Client: We are designing an antibody against a MoaD/ThiS family protein from Actinomycetota, one of the small sulfur-carrier proteins. What are the two sequences?

Consultant: Both chains of each sequence are numbered sequentially from their first residue.
Target: MAAQMKTGEGLVRVEFFGPFREFGHRVDLTVPSEVSFEELVSLLEERVGPGFADRAARRNTTFILDSRIVPPQALGEVRVCPGDRAAFALLVGGG
Starting antibody, heavy and light variable domains: VH: QVQLVQSGGGLVKPGGSLRLSCAASGFTFKFYIMSWIRQAPGKGLEWVSDISGTRGTAEYADFVKGRLTISRDNVKNSMYLHMNSLRVEDTAVYYCARVRGTFDVWGQGTLVTVSA VL: EIVMTQSPGTLSLSPGETATLSCRASQMVNTYYLAWYQQRRGQAPRLLIYGASSRFTDTPDRFRGSGSGTDFILTISRLEPEDFAVYYCQYDSDTTVTFGQGTKLEIK

Computed backbone of the complex, before any changes:
Amino acid sequence: MAAQMKTGEGLVRVEFFGPFREFGHRVDLTVPSEVSFEELVSLLEERVGPGFADRAARRNTTFILDSRIVPPQALGEVRVCPGDRAAFALLVGGG
Amino acid sequence: QVQLVQSGGGLVKPGGSLRLSCAASGFTFKFYIMSWIRQAPGKGLEWVSDISGTRGTAEYADFVKGRLTISRDNVKNSMYLHMNSLRVEDTAVYYCARVRGTFDVWGQGTLVTVSA
Amino acid sequence: EIVMTQSPGTLSLSPGETATLSCRASQMVNTYYLAWYQQRRGQAPRLLIYGASSRFTDTPDRFRGSGSGTDFILTISRLEPEDFAVYYCQYDSDTTVTFGQGTKLEIK
């Protein structure tokens, strides 16, 4: 086992789909023990460039955390932890 | 607590100008699209405009035709509606709202009356 | 340019009854973008239902949204006096927002 050098830190893999592909396919972010959705977006914008936060705020944005869609109204309760997998995509149509 | 407090408004003659203000608190303002929605007396809700969080990219309803301009100041946590060349049919209560998928937080409304 | 048409325009009922409010889109819409708002007399609108069927915070469970495609329904069971208000459906796309014209729920 490698020495534990960054207790509480870890990687979040964030994948980009649809219009989010302008920011790349994927990034691996080092995060503290946990971050809010807003902190995640801020870290992503710093990493992938300006315009990410505005795109993420659009009504047709879907945020996915550990394979579950997070409704926009629930984003304020989100905590993203080391080891999580997240994604940004265009909302898929249909009910 | 999340809150939107509106100011501005009043009585103006046709062709006149006003600036409406919407002050936000209790959330990280720059991360949210903000909107103006209006409601003429006795009528339904009508979307006016949106503005994106950090870049300030605006969208407008077709009826606006350059007469109303949305802006924001992320340092002051405030959004504005700059109203020019006002017409009698612009008479309405104007609401600001936060976009979180939908309009989940609304201001209290500001009355604009355009009358000769 | 999607038009949202609500029916009826006015619905007169008594407390305790069940109200059924209809919203029809002029073309198929993404259910996730469909919302319902309540506006009591003299007040700002408030969000009740998002994603066509999900209740917003503090929305009583007697409010139920349903539907997909072009046809959406708000059902209000066991009407309370405070439920007599105007209800708007709303569809938003990436660039534009459209409200229905409203249904006034009034006391019989």

Client: What does the site look like?

Consultant: It is a mixed surface. Target E38, E39, D54 and E77 are acidic, R58 and R59 are basic, and V41, A53, A57, P71, P72, L75 and L91 offer greasy patches, with polar Q73 among them. The starting antibody has no dependable modelled placement there. The effects we discuss come from structures predicted by computer and judged at the modelled interface, not from experiments.

Client: Round 1 edits R to E at position 100 and G to S at position 101, both in the third heavy loop, CDR-H3, plus F to I at position 56 in the second light loop, CDR-L2. What happens?

Consultant: The trio is predicted to weaken binding, so the starting antibody remains the working design. Neither version has a trustworthy placement, so no contact can be compared and no single edit can be blamed.

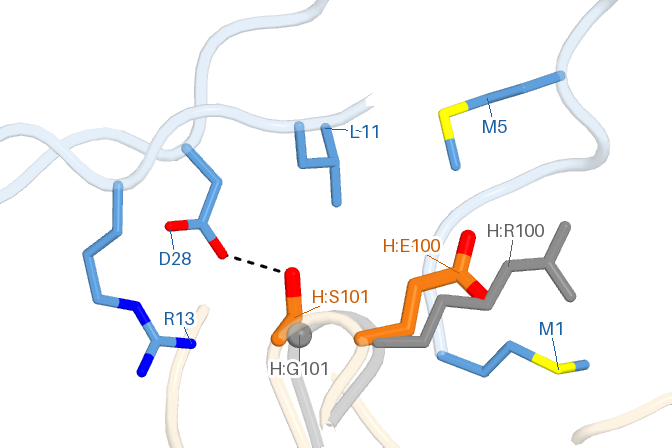
Heavy R100E and G101S, with the old binder laid onto the new pose: old side chains gray, new ones orange, and target residues M1, M5, L11, R13 and D28 blue. In every panel, a dashed line is a polar contact in that particular model; a bond that most other predictions lack is treated as absent in the text.

Client: Round 2 returns to the same heavy positions, with R to L at 100 and G to N at 101, and adds Y to N at light position 33, in CDR-L1. Does that help?

Consultant: No, affinity is expected to be reduced, and the working design stays as it is. Again there is no reliable placement before or after. L100 is greasy where E100 was acidic, but the contacts cannot say whether either matters.

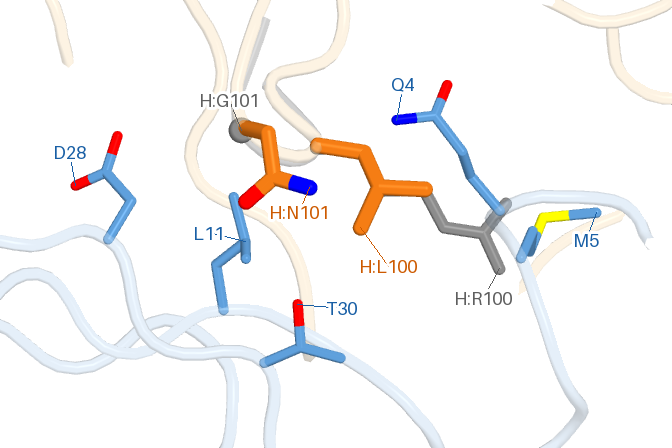
Heavy R100L and G101N, with the old binder laid onto the new pose, near target residues Q4, M5, L11, D28 and T30.

Client: Round 3 combines R to S at heavy 100, F to K at heavy 103, also in CDR-H3, and D to N at light 94, in CDR-L3. How does it fare?

Consultant: It is predicted to weaken binding and is not adopted. K103 swaps an aromatic ring for a charged chain, and N94 gives up an acid. Without a settled interface on either side, the loss cannot be assigned to either change, or to S100.

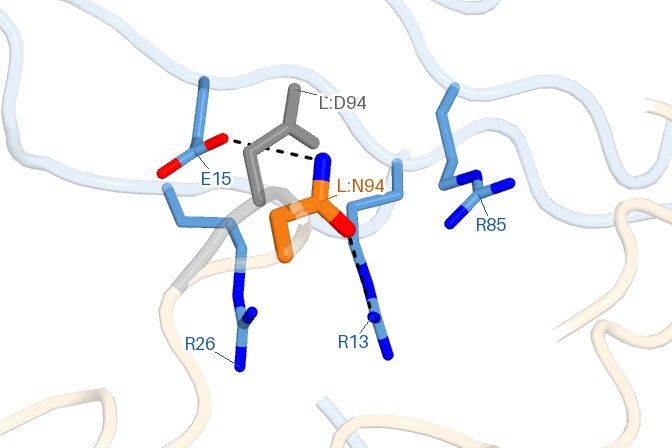
Light D94N, with the old binder laid onto the new pose, near target residues R13, E15, R26 and R85.

Client: In round 4, R becomes K at heavy 55 in CDR-H2, T becomes A at heavy 102 in CDR-H3, and F becomes Q at light 56. What is the verdict?

Consultant: These edits together are expected to reduce affinity, so the starting antibody is still the working design. K55 keeps the positive charge, while A102 and Q56 change polarity in opposite directions. Once more, no contacts are resolved well enough to explain the result.

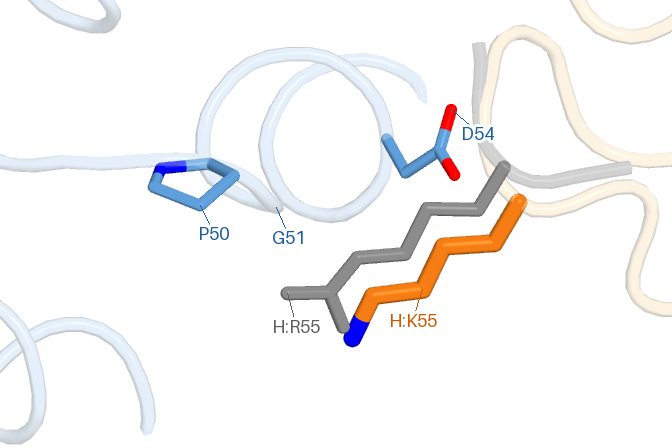
Heavy R55K, with target residues P50, G51 and D54.

Client: Round 5 is all heavy chain: T to F at position 28 and F to I at position 31, both in CDR-H1, with T to N at position 102. What does it do?

Consultant: It is predicted to strengthen binding by a large margin, and all three edits enter the working design. A dependable modelled interface now appears. F28 lies against target E38 and E39, and its backbone hydrogen-bonds to E38. I31 sits against E38, V41 and A53, while N102 hydrogen-bonds to Q73. Greasy side chains beside V41 and A53, with a polar one at Q73, plausibly suit this surface, but the three edits arrive together and share the credit.

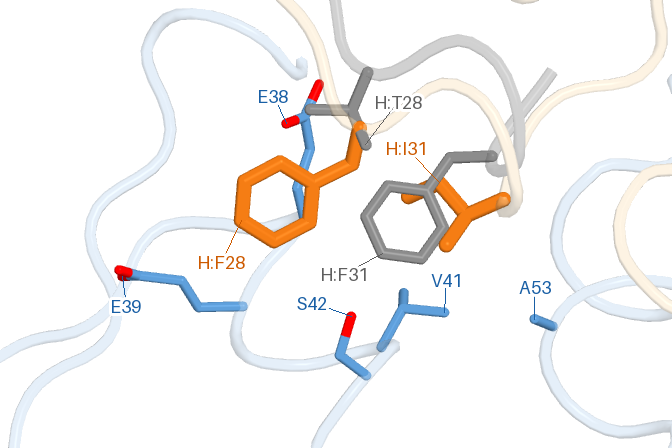
Heavy T28F and F31I, with target residues E38, E39, V41, S42 and A53.

Client: Round 6 is a single edit, T to H at heavy position 54 in CDR-H2. Is it tolerated?

Consultant: No, it is predicted to weaken binding severely, and T54 stays. In the working design, T54 hydrogen-bonds to target D54 through both its side chain and its backbone. With H54 the model no longer gives a dependable placement. The larger ring may not fit where the small hydroxyl side chain did.

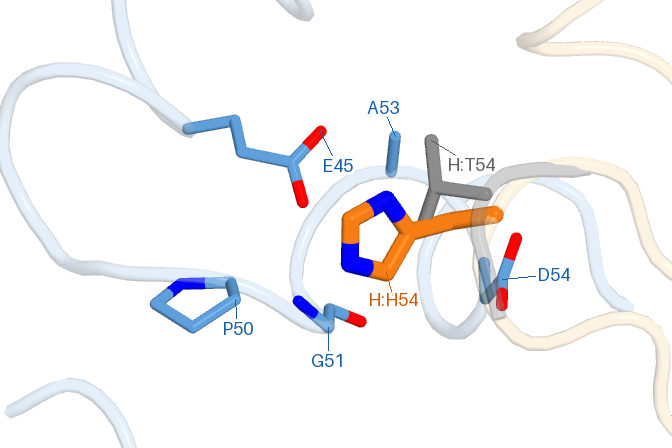
Heavy T54H, with target residues E45, P50, G51, A53 and D54.

Client: Round 7 moves one position along, R to E at heavy 55. What does reversing the charge do?

Consultant: Affinity is expected to stay about the same, and the working design keeps R55. The backbone of residue 55 hydrogen-bonds to target D54 in both versions, which may be why the side chain matters so little. E55 does sit close to D54, acid beside acid. Elsewhere, light D94 loses its salt bridge with target R58 but gains contacts with R59 and N60, and heavy R100 now touches L75.

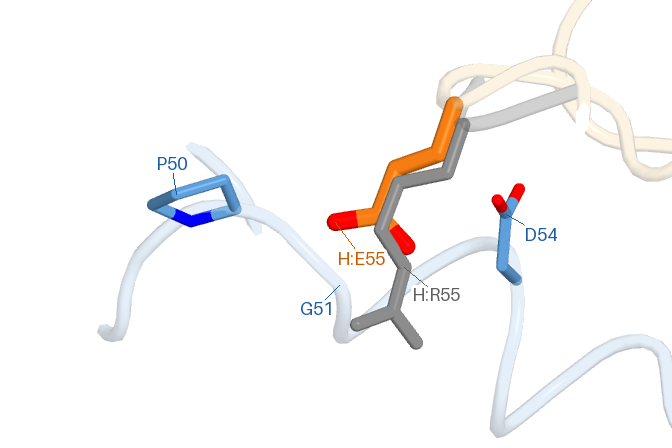
Heavy R55E, with target residues P50, G51 and D54.

Client: Round 8 edits I to T at heavy 31, Y to Q at light 33, and Y to F at light 50, a framework position. What follows?

Consultant: Binding is predicted to weaken greatly, so none of the three is kept. The working design has I31 against target E38, V41 and A53, light Y33 against R59 and L91, and light Y50 against P71 and Q73. None of these contacts can be relied on afterwards. Losing greasy surface at 31 and an aromatic ring at light 33 could both contribute, but the round does not separate them.

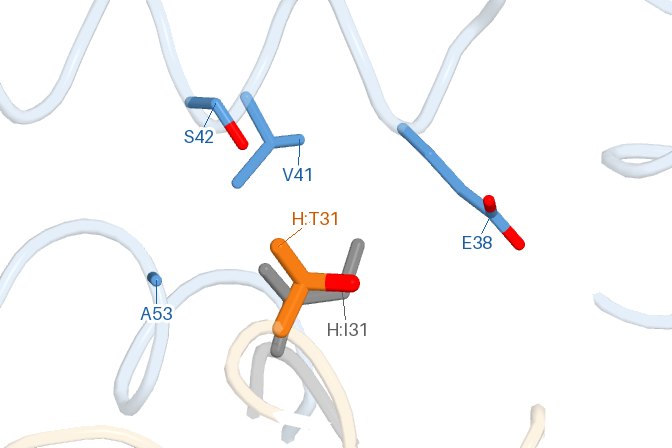
Heavy I31T, with target residues E38, V41, S42 and A53.

Client: Round 9 makes one light-chain edit, V to N at position 97 in CDR-L3. Any effect?

Consultant: Yes, it is predicted to strengthen binding, and N97 joins the working design. The contacts explain little, though. V97 only grazes target R59, and so does N97. The one recorded gain is at a distance, where heavy R100 comes to rest on L75.

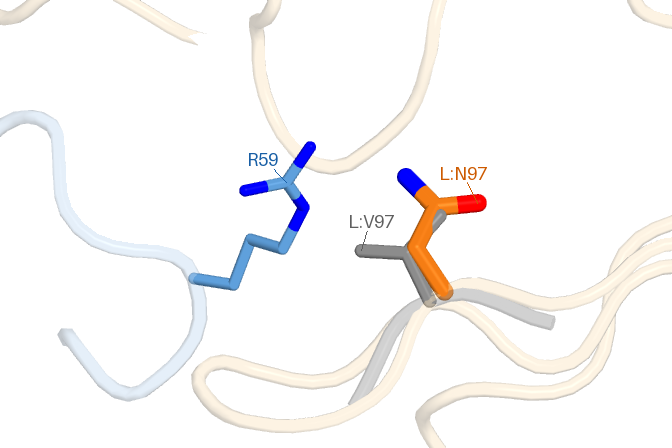
Light V97N, with target residue R59.

Client: Round 10 puts Y to R at heavy 32 in CDR-H1 alongside two CDR-L3 edits, D to Y at light 92 and D to E at light 94. How does that come out?

Consultant: The combination is expected to reduce affinity, and the working design is unchanged. Heavy Y32 hydrogen-bonds to target E38 and lies against it, whereas R32 has only a glancing contact with F37. Light D92 forms a salt bridge with R59, which Y92 replaces with a hydrogen bond. Light E94 trades D94's salt bridge with R58 for one with R59. Heavy V99 and R100 also lose their contacts with R59 and L75. An uncharged Y92 cannot pair with R59 as an acid does, but the edits are not tested apart.

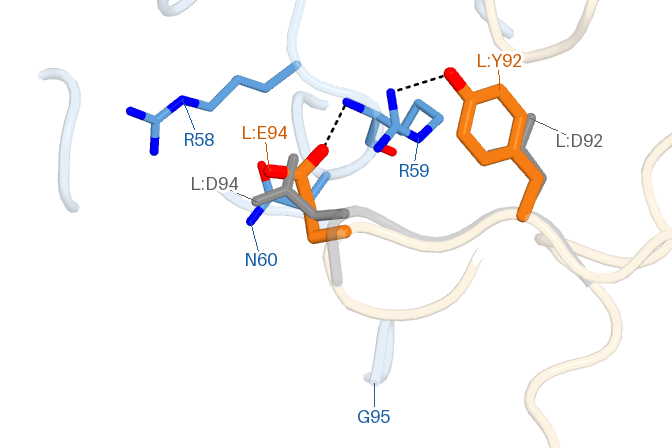
Light D92Y and D94E, with target residues R58, R59, N60 and G95.

Client: Round 11 goes back to heavy position 31, this time alone, with I to K. What does the charge do there?

Consultant: It is predicted to weaken binding drastically, and I31 remains. Its contacts with target E38, V41 and A53 give way to a model with no dependable placement. Although E38 is acidic, burying a charged chain beside V41 and A53 is probably costly.

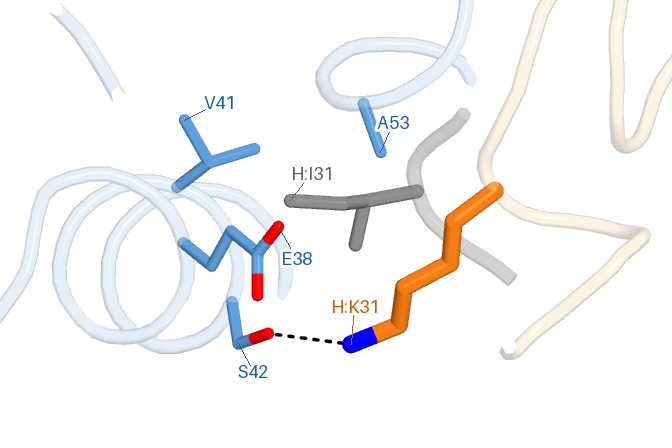
Heavy I31K, with target residues E38, V41, S42 and A53.

Client: Round 12 makes three edits in CDR-H3: R to Q at heavy 100, N to S at 102, and D to N at 104. Where does this lead?

Consultant: Affinity is expected to be enhanced, and all three edits are carried forward. R100 hydrogen-bonds to the backbone of target P72 and rests on P72 and L75, while Q100 makes only light contact around them. S102 keeps N102's hydrogen bond and packing with Q73, and residue 104 has no steady contact in either form. Light Y32 gains contact with P72, and light T57 gains a hydrogen bond to E77. Those gains may outweigh what R100 gives up, but no edit can be credited alone.

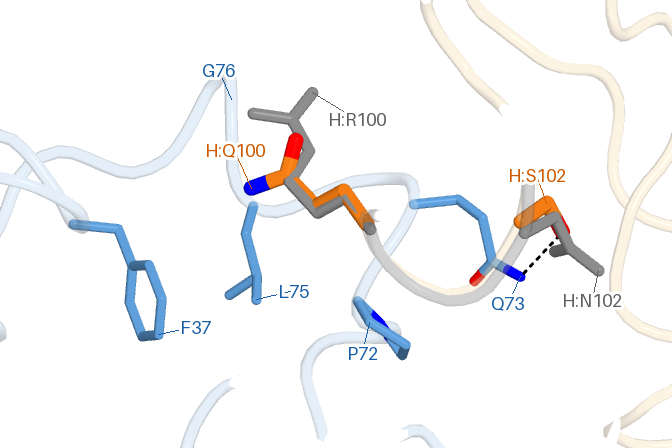
Heavy R100Q and N102S, with target residues F37, P72, Q73, L75 and G76.

Client: Round 13 tries F to V at heavy 28, Y to H at heavy 32, and Y to L at light 50. What is the result?

Consultant: It is predicted to weaken binding badly, so the working design stands. V28 keeps its backbone hydrogen bond to target E38 but loses contact with E39 and S42, as expected of a smaller side chain. H32 still hydrogen-bonds to E38, and light L50 shifts from P71 and Q73 to P72 and Q73. Heavy S102 also loses Q73, and light T57 loses E77. The edits' separate shares remain unknown.

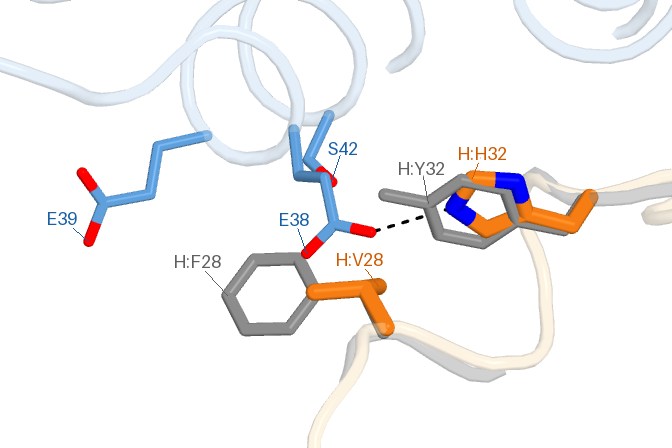
Heavy F28V and Y32H, with target residues E38, E39 and S42.

Client: Round 14 is F to L at light position 56 alone. Does the ring matter?

Consultant: Apparently not much: affinity is expected to hold about level, and F56 is retained. Both side chains pack against target Q73, so greasy bulk may suffice. Around them, heavy S102 loses its contacts with Q73 and F28 loses S42, while heavy Y32 gains packing on E38 and Q100 gains contacts with P72 and Q73.

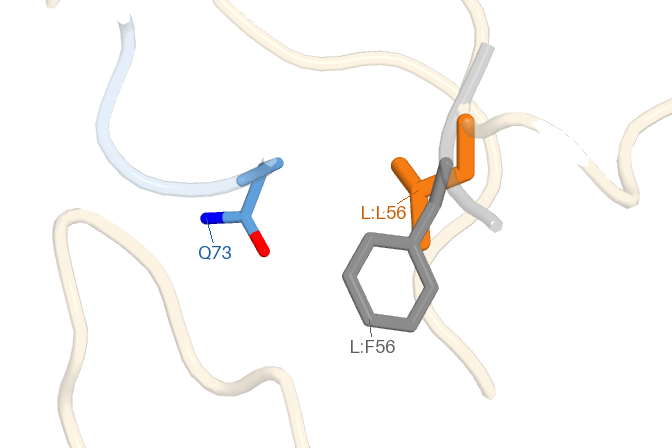
Light F56L, with target residue Q73.

Client: Round 15 joins D to E at heavy 50 and G to R at heavy 53, both in CDR-H2, with D to N at light 94. What do the predictions say?

Consultant: Binding is predicted to weaken profoundly, and the edits are dropped. In the working design, heavy D50 forms a salt bridge with target R59, the backbone of G53 hydrogen-bonds to D54, and light D94 forms a salt bridge with R58. No dependable interface survives. N94 cannot supply the lost negative charge, and R53 is far bulkier than glycine, but the blame cannot be divided.

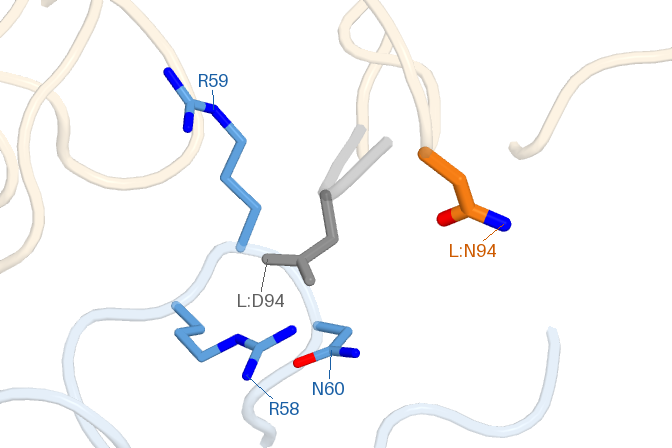
Light D94N, with the variant laid onto the earlier design's pose, near target residues R58, R59 and N60.

Client: Which design stands best overall?

Consultant: The one adopted in round 12, predicted to bind far better than the start. It carries heavy T28F, F31I, R100Q, T102S and D104N, and light V97N.
Final antibody, heavy and light variable domains: VH: QVQLVQSGGGLVKPGGSLRLSCAASGFFFKIYIMSWIRQAPGKGLEWVSDISGTRGTAEYADFVKGRLTISRDNVKNSMYLHMNSLRVEDTAVYYCARVQGSFNVWGQGTLVTVSA VL: EIVMTQSPGTLSLSPGETATLSCRASQMVNTYYLAWYQQRRGQAPRLLIYGASSRFTDTPDRFRGSGSGTDFILTISRLEPEDFAVYYCQYDSDTTNTFGQGTKLEIK

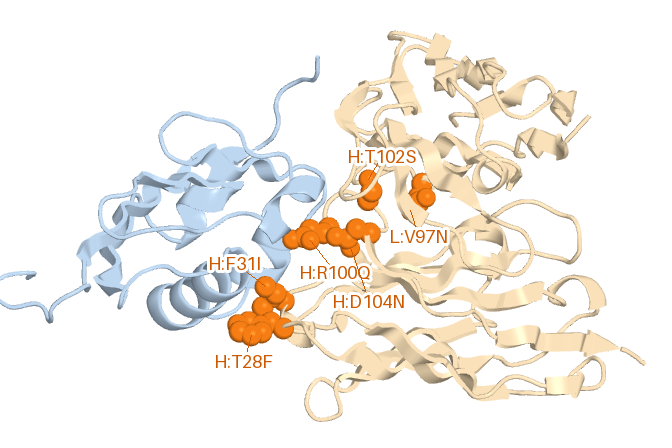
The whole final complex, with the target pale blue, the binder pale orange, and the side chains that differ from the start shown as orange spheres.

Client: So what does this target want from a binder?

Consultant: The predictions favor a greasy CDR-H1 edge against target E38, V41 and A53. Isoleucine at heavy 31 is the clearest case: lysine alone is very costly there, and threonine fails in company. Phenylalanine at heavy 28 looks better than valine, though valine is only tried with other edits. Y32 is best kept for its hydrogen bond to E38.

Around target D54, CDR-H2 should stay compact and able to hydrogen-bond. T54 should not become histidine, while position 55 tolerates even a charge reversal. Keeping G53 is prudent, though arginine there is never tested alone.

Target R58 and R59 call for acids, supplied by heavy D50 and light D92 and D94. Both rounds with asparagine at light 94 do worse, but always alongside other edits. Near Q73, a small polar residue at heavy 102 works as N or S, and light 56 accepts F or L. Light Y33 and Y50 are sensible to keep, with the same doubt about combined edits. The benefit of N97 is predicted but unexplained.